Sequence variants of a minibinder against a Bacteroidota lipocalin-like protein

The target is a lipocalin-like domain-containing protein from Bacteroidota.

Target sequence: MKSYLYLILLGFGLACSTDNPDPADQLAGTWRLITYCKPATSSTCTTVTIPSGKGVFITFDHSGAFTEFYENTIPVEYGFLGCGPGRYAVEGNDVRIIAGCMSSSNGRLMPFTFLTSNRIVIRPFSTGDYVFVRQ

Starting binder sequence: QYSLPFRRFLRFMAIYAREFIESKPGEKVTADELKELFSRLFENQGYSPEEIEVAHRILEKLAQ

Here is the predicted structure of the unmutated complex.
Amino acid sequence: MKSYLYLILLGFGLACSTDNPDPADQLAGTWRLITYCKPATSSTCTTVTIPSGKGVFITFDHSGAFTEFYENTIPVEYGFLGCGPGRYAVEGNDVRIIAGCMSSSNGRLMPFTFLTSNRIVIRPFSTGDYVFVRQ
Amino acid sequence: QYSLPFRRFLRFMAIYAREFIESKPGEKVTADELKELFSRLFENQGYSPEEIEVAHRILEKLAQ
């Protein structure tokens, strides 16, 4: 009788492993760009803060669509990719973004990190950190 | 011959460059300023040096 109880408890213990939210579910939604590090000619980068009157938004929807939306600005002034709509997929700790003007048909694999559930950092190509907040 | 994604980018680049120049009436916008302005987008899109040189020639024509 006691042996069955211990086996059941051990089985439940293994089934109650850590809560690992799916990164794709966490990434889904609309994110506002707050700051990014713009490459400088001196091999360092300069932090850019998006002015409060301007908006740069990206959306990762549940169907795998990626979009960008700009309020009172254009990508060359303040922006992320500036490449129109595309697709995305989460690959481990990276997001693959396939946008219409990217050099590869497989898009670009970009590391990303959740600082909180509502704040992420995305690192495209060799540029510095792009910090977004969930909308 | 250049890819369709790159040709689309060149179209966006030309539009954005004209908008930037027009936002600065009475100011001289140099080709080097435009090249620096777009350098982040070139890097983020992953274009080759040859592709970037094509884009630079377009920016040179748009300057002034």
């Amino acid at each position: 009788m006691k042996s069955y109880l211990y086996l059941i408890l051990l089985g439940f213990g293994l089934a109650c492993s850590t809560d690992n939210p799916d990164p794709a579910d966490q990434l889904a939604g609309t994110w506002r760009l707050i700051t990014y590090c713009k490459p400088a000619t001196s091999s360092t980068c300069t932090t850019v803060t998006i002015p409060s009157g301007k908006g740069v938004f990206i959306t990762f929807d549940h169907s795998g669509a990626f979009t960008e939306f700009y309020e009172n600005t254009i990508p060359v002034e303040y922006g992320f990719l500036g490449c129109g709509p595309g697709r995305y997929a989460v690959e481990g700790n990276d997001v693959r973004i396939i946008a219409g003007c990217m050099s590869s048909s497989n898009g670009r694999l970009m590391p990303f990190t959740f600082l909180t559930s509502n704040r992420i950092v995305i690192r495209p190509f060799s540029t510095g950190d792009y910090v977004f907040v969930r909308q | 011959q250049y890819s369709l994604p790159f040709r689309r980018f060149l179209r966006f680049m030309a539009i954005y460059a004209r908008e930037f120049i027009e936002s600065k009436p009475g100011e001289k916008v140099t080709a080097d300023e435009l090249k620096e302005l777009f350098s982040r987008l070139f890097e983020n899109q992953g274009y080759s040096p040859e592709e970037i040189e094509v884009a630079h020639r377009i920016l040179e024509k748009l300057a002034q």

All structures and binding changes described here are computed predictions, not measurements.

The first trial combines E19M and L41W, and the predicted interaction loses strength against the starting design, which remains the current lead. Binder Glu19, in the first helix, originally rests against target Ile74, and binder Leu41, in the second, against target Pro75. The variant has no reliable modelled position on the target. Tryptophan may be too bulky for the leucine's place, but the two edits cannot be separated.

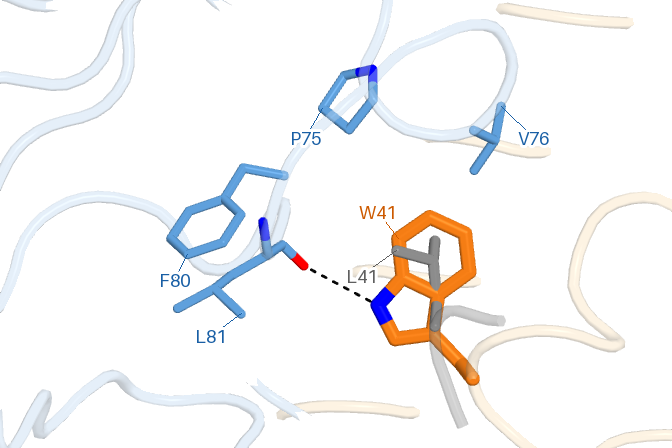
L41W near target Pro75, Val76 and Leu81, with the old side chain gray, the new one orange and target residues blue. These views use one predicted model apiece and draw its polar contacts as dashes; the text follows the consensus of the predictions, so the two can differ.

Given F20Y and Q45H, the binder is predicted to bind far better. Gln45, ending the second helix, hydrogen-bonds with target Leu81 and Ser103 and touches Cys83 and Cys101. Histidine gives up those bonds and lies against target Leu81, Cys101 and Met102, a nonpolar patch that may suit a ring better than an amide. Binder Arg8 also gains packing against both target cysteines. Position 20 makes no steady contact before or after, although its contribution cannot be excluded. This variant becomes the current lead.

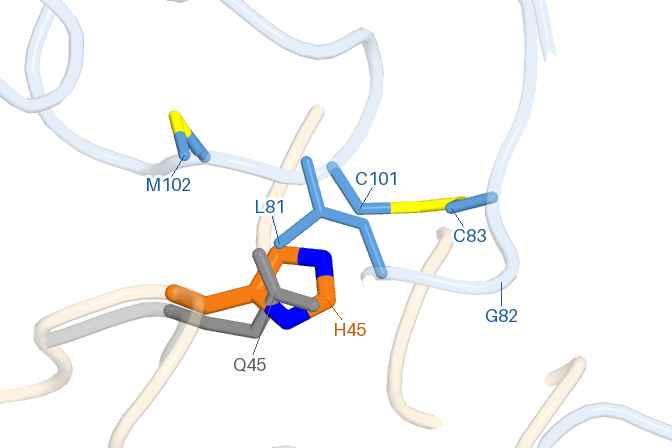
Q45H among target Leu81, Cys83, Cys101 and Met102.

Under R8L and R40M, predicted binding is about the same, and the current lead stays. Binder Leu8 keeps the arginine's contact with target Cys101 but not those with Cys83 or Gly100. Binder Met40 trades hydrogen bonds to target Pro75, Gly79 and Tyr130 for wider packing that takes in Lys38, Pro39 and Phe125. That packing, and a new salt bridge from binder Glu36 to target Lys38, may offset the losses.

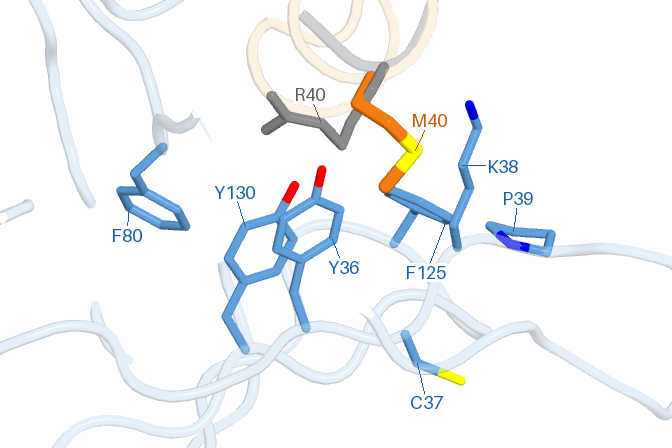
R40M beside target Tyr36, Lys38, Pro39, Phe125 and Tyr130.

With E43I and Y47H installed, the design is expected to be a far inferior binder to the current lead. Binder Ile43 still touches target Phe125 but lacks the glutamate's backbone hydrogen bond to Arg108. In the following binder loop, Tyr47 bonds to the backbone of target Cys101, whereas histidine bonds to Ser103. Either change could be costly, as could the lost bond between binder Tyr16 and target Gly82.

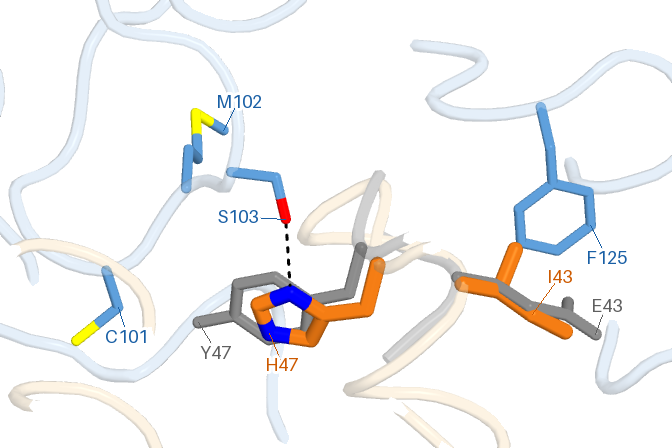
E43I and Y47H with target Cys101, Ser103 and Phe125.

The modelled interaction of the F38I and N44M variant loses much strength against the current lead. Binder position 38 touches target Val76 with either side chain. Binder Asn44 hydrogen-bonds to target Tyr130 and the Phe80 backbone, while methionine packs more widely but cannot replace those bonds. This suggests that the site needs a polar amide more than extra nonpolar surface.

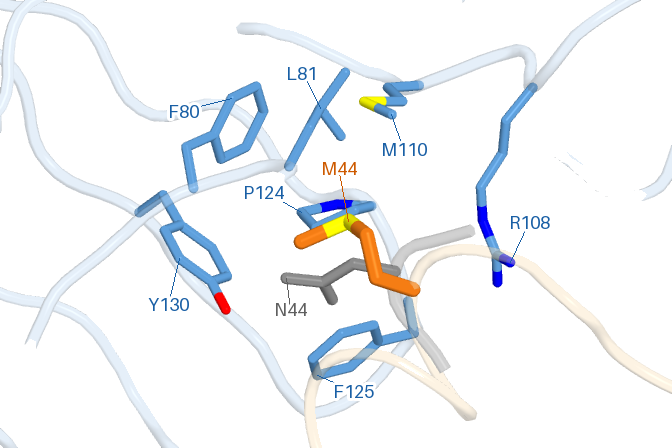
N44M among target Phe80, Leu81, Pro124, Phe125 and Tyr130.

If the binder receives F9M and E43K, it is predicted to bind far worse. Binder Met9 meets target Cys101 as the phenylalanine does. Binder Lys43, however, loses the glutamate's contacts with target Arg108 and Phe125. A positive charge near that arginine is plausibly unfavorable, and neither edit is kept.

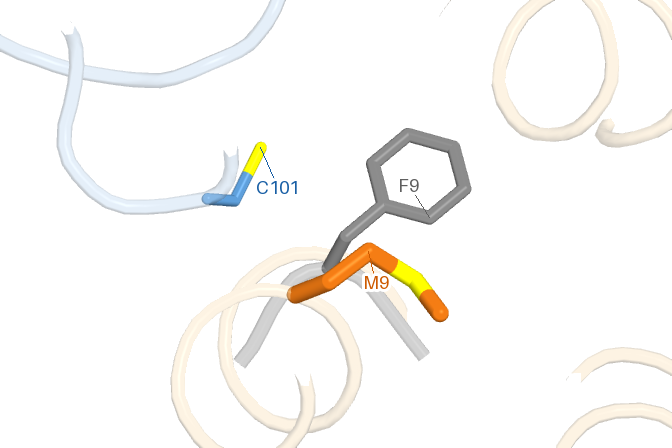
F9M next to target Cys101.

Under F9M and H45V, computed binding is essentially unaffected, so the current lead stands. Binder Val45 loses the histidine's packing against target Leu81, Cys101 and Met102, but its backbone bonds to Ser103, perhaps in compensation. Binder Met9 again touches target Cys101. Its tolerance here points toward E43K as the larger problem in the preceding trial.

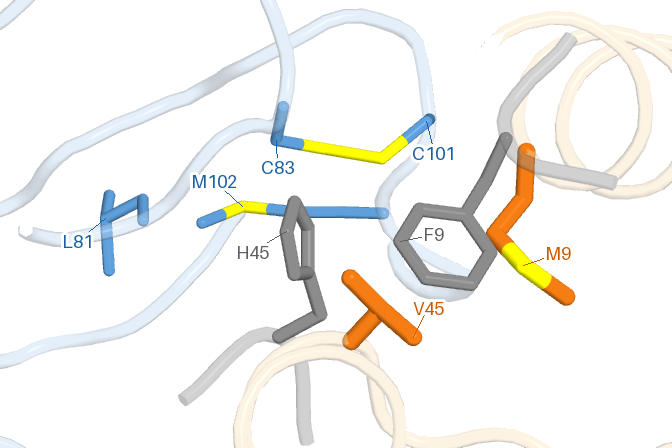
H45V and F9M with target Leu81, Cys83, Cys101 and Met102.

Carrying Y16V and F38Y, the design is predicted to be a much poorer binder. In the current lead, Tyr16 of the first helix spans target Ile74, Pro75 and Val76 and hydrogen-bonds to the Gly82 backbone, while binder Phe38 also meets target Val76. Valine has neither tyrosine's reach nor its hydroxyl, a plausible cause, although the variant's placement is too uncertain to show new contacts.

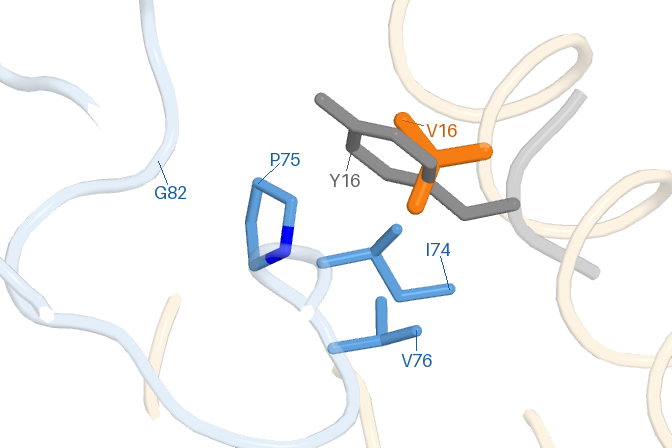
Y16V near target Ile74, Pro75, Val76 and Gly82.

The interaction predicted for the R8A and E19L variant is far weaker than that of the current lead. Binder Arg8 lies against target Cys83 and Cys101 and bonds to the Gly100 backbone, whereas binder Glu19 only grazes target Ile74. No dependable complex emerges. Alanine may remove packing that leucine partly preserves at position 8, but this is also another setback involving a nonpolar replacement for Glu19.

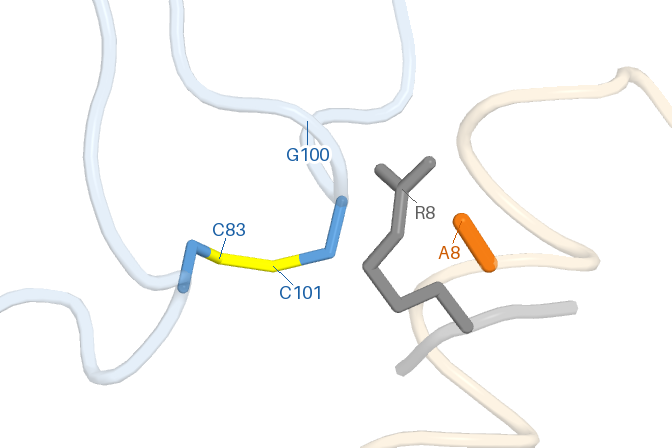
R8A beside target Cys83, Gly100 and Cys101.

Given F9M and E51Q, the binder is expected to bind far worse than the current lead. Glu51, in the binder's third helix, hydrogen-bonds to target Ser103, and glutamine holds no steady contact there. Binder Met9 stays on target Cys101, but binder Arg8 loses its packing against both target cysteines. Since F9M is tolerated alongside H45V, removal of the charged hydrogen-bond acceptor at position 51 is the likelier cause.

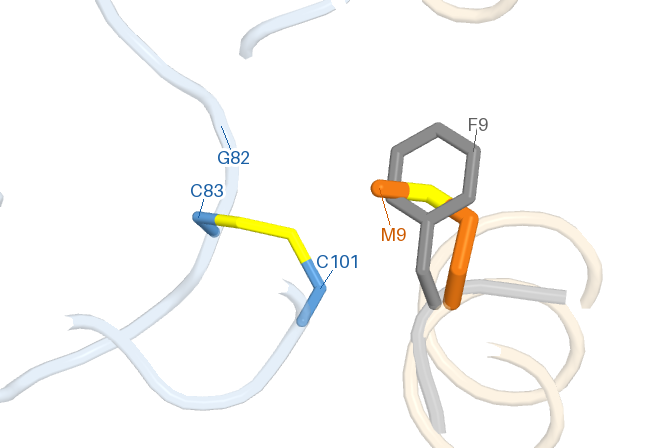
F9M with target Gly82, Cys83 and Cys101.

Under F38W and R40L, modelled binding is far worse, and the current lead is retained. Binder Trp38 still meets target Val76, but binder Leu40 touches only target Pro39, giving up the arginine's hydrogen bonds and its packing against Tyr36 and Tyr130. The binder also shifts on the target. Leucine may lack the reach that arginine and methionine share, or the larger ring at position 38 may force the movement.

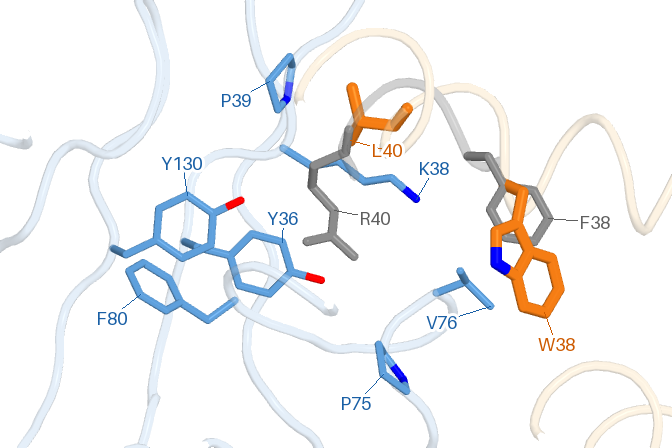
R40L and F38W with target Tyr36, Pro39, Val76 and Tyr130.

With L37F and E51Q installed, the design is predicted to be far inferior to the current lead. Binder Leu37 sits against target Val76, where a phenyl ring may not fit, and E51Q again alters the binder's link to target Ser103. The variant cannot be placed reliably, so neither explanation is confirmed.

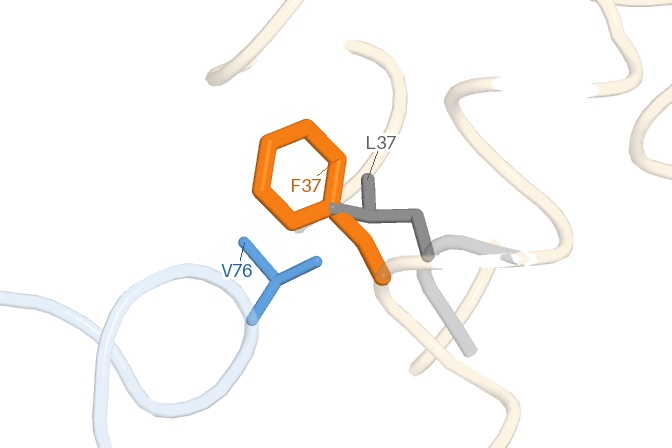
L37F next to target Val76.

The computed interaction of the Y16L and L41W variant loses a great deal of strength against the current lead. Leucine at binder position 16 cannot supply tyrosine's hydrogen bond to target Gly82. Binder Leu41 nestles among target Pro75, Val76 and Leu81, where tryptophan could cause crowding. As in the earlier trial with L41W, the bound arrangement is uncertain.

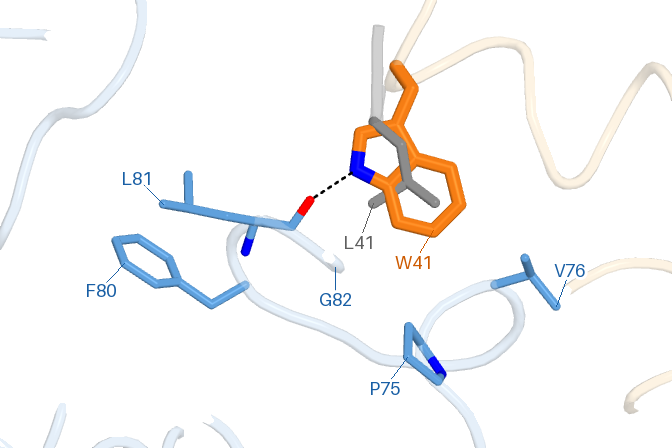
L41W among target Pro75, Val76, Phe80, Leu81 and Gly82.

If the binder is given N44Q and Y47R, it is predicted to bind far worse than the current lead. Glutamine keeps the amide of binder Asn44 but extends it by a carbon, which may spoil the bonds to target Phe80 and Tyr130. Y47R removes the phenol that reaches the backbone of target Cys101. There is no trustworthy complex from which to read replacement contacts.

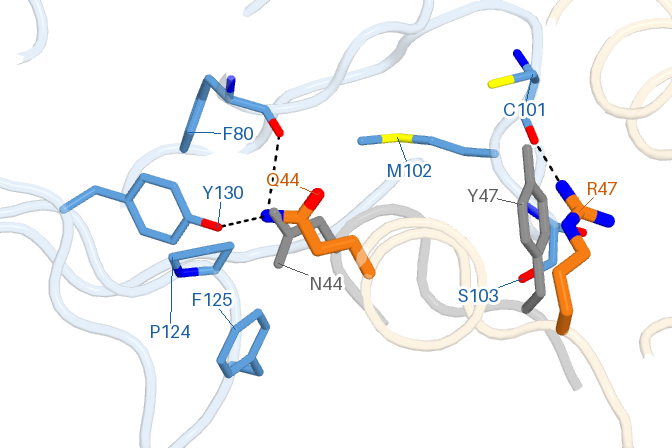
N44Q and Y47R with target Phe80, Cys101, Ser103 and Tyr130.

Under F38E and H45L, predicted binding is better. Binder Leu45 keeps the histidine's packing against target Leu81, Cys101 and Met102 while its backbone bonds to Ser103, combining features that histidine and valine offer separately. Binder Glu38 only brushes target Val76, but binder Met13 and Tyr20 now pack there in the phenylalanine's absence. Leucine's fit is a plausible source of the gain, though neither edit is tested alone. Both are carried into the new current lead.

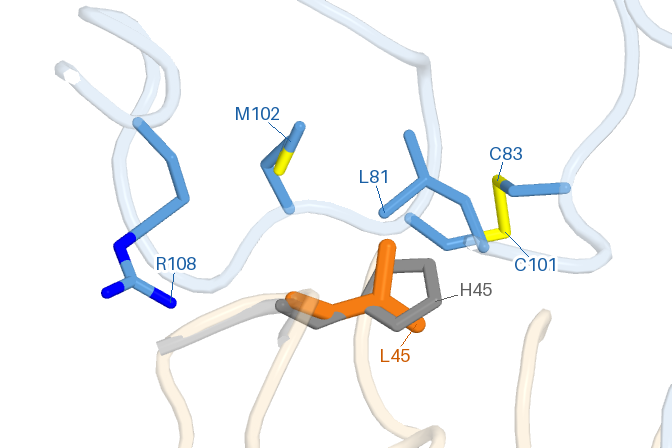
H45L among target Leu81, Cys83, Cys101 and Met102.

With E43H and N44T in place, the design is expected to be a far weaker binder than the current lead. Binder His43 retains the backbone bond to target Arg108 and adds contact with Phe125. Binder Thr44 touches only target Pro124, losing the asparagine's bonds to Phe80, Arg108 and Tyr130. The short, branched side chain probably cannot support that network.

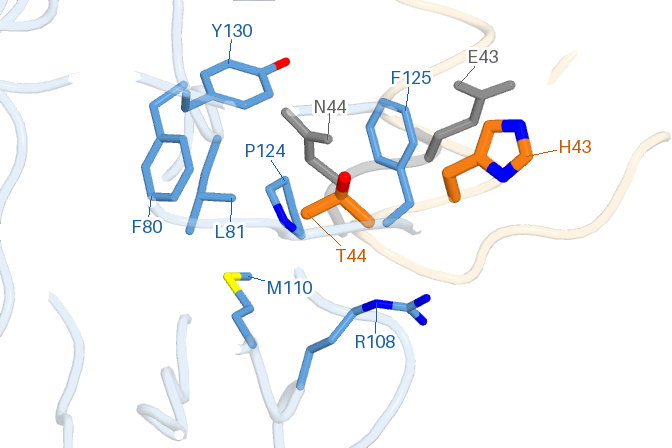
N44T and E43H with target Phe80, Arg108, Pro124, Phe125 and Tyr130.

The predicted interaction of the F9Y and N44W variant is much weaker than that of the current lead, and its geometry is unresolved. F9Y adds a hydroxyl where binder Phe9 meets target Gly82 and Cys101. N44W puts a large ring in place of the amide bonded to target Phe80 and Tyr130, and is the stronger suspect given the other replacements there.

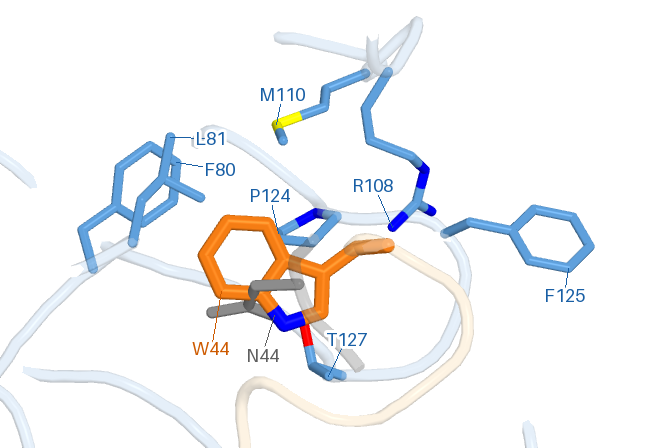
N44W, laid onto the earlier design's pose, near target Phe80, Arg108, Pro124 and Phe125.

The best design overall carries F20Y, F38E and Q45L relative to the start. It is predicted to bind far better than the starting design, with a confidently modelled interface.

Final binder sequence: QYSLPFRRFLRFMAIYAREYIESKPGEKVTADELKELESRLFENLGYSPEEIEVAHRILEKLAQ

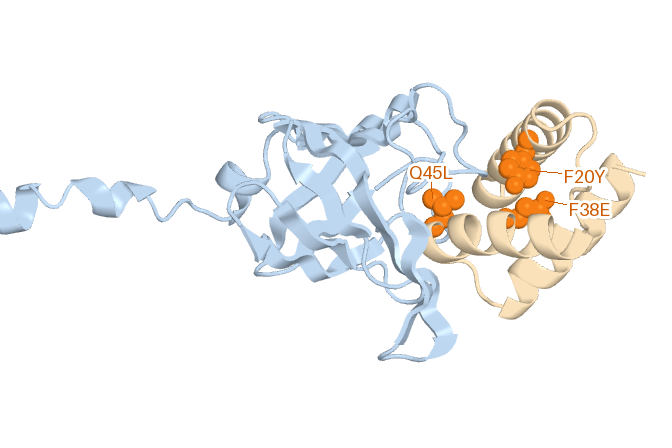
The final complex, with the target pale blue, the binder pale orange and the side chains that differ from the start as orange spheres.

The predictions favor a binder whose second helix combines precise polar contacts with moderately sized nonpolar side chains. Binder position 44 prefers asparagine, bonded to target Phe80 and Tyr130, and every variant replacing it fares far worse, though always with another edit present. Position 45 suits leucine, which covers target Leu81, Cys101 and Met102 while its backbone engages Ser103. Binder position 40 appears to need a long side chain, arginine or methionine, to reach target Tyr36 and Tyr130. Leucines at binder positions 37 and 41 fit the target surface formed by Pro75, Val76 and Leu81, whereas binder position 38 need not be aromatic.

Elsewhere, the predictions favor binder Tyr16 and Tyr47, whose rings pack while their hydroxyls bond to the target backbone at Gly82 and Cys101, along with side chains at binder positions 8 and 9 long enough to touch that cysteine. In the final design, binder Tyr20 adds packing on target Val76, and binder Lys24 and Glu36 form salt bridges with target Glu77 and Lys38, respectively. As far as paired edits can show, the binder changes to avoid are large rings at 37 or 41, loss of tyrosine at 16 or 47, replacement of the glutamates at 19, 43 or 51, and above all substitution of Asn44.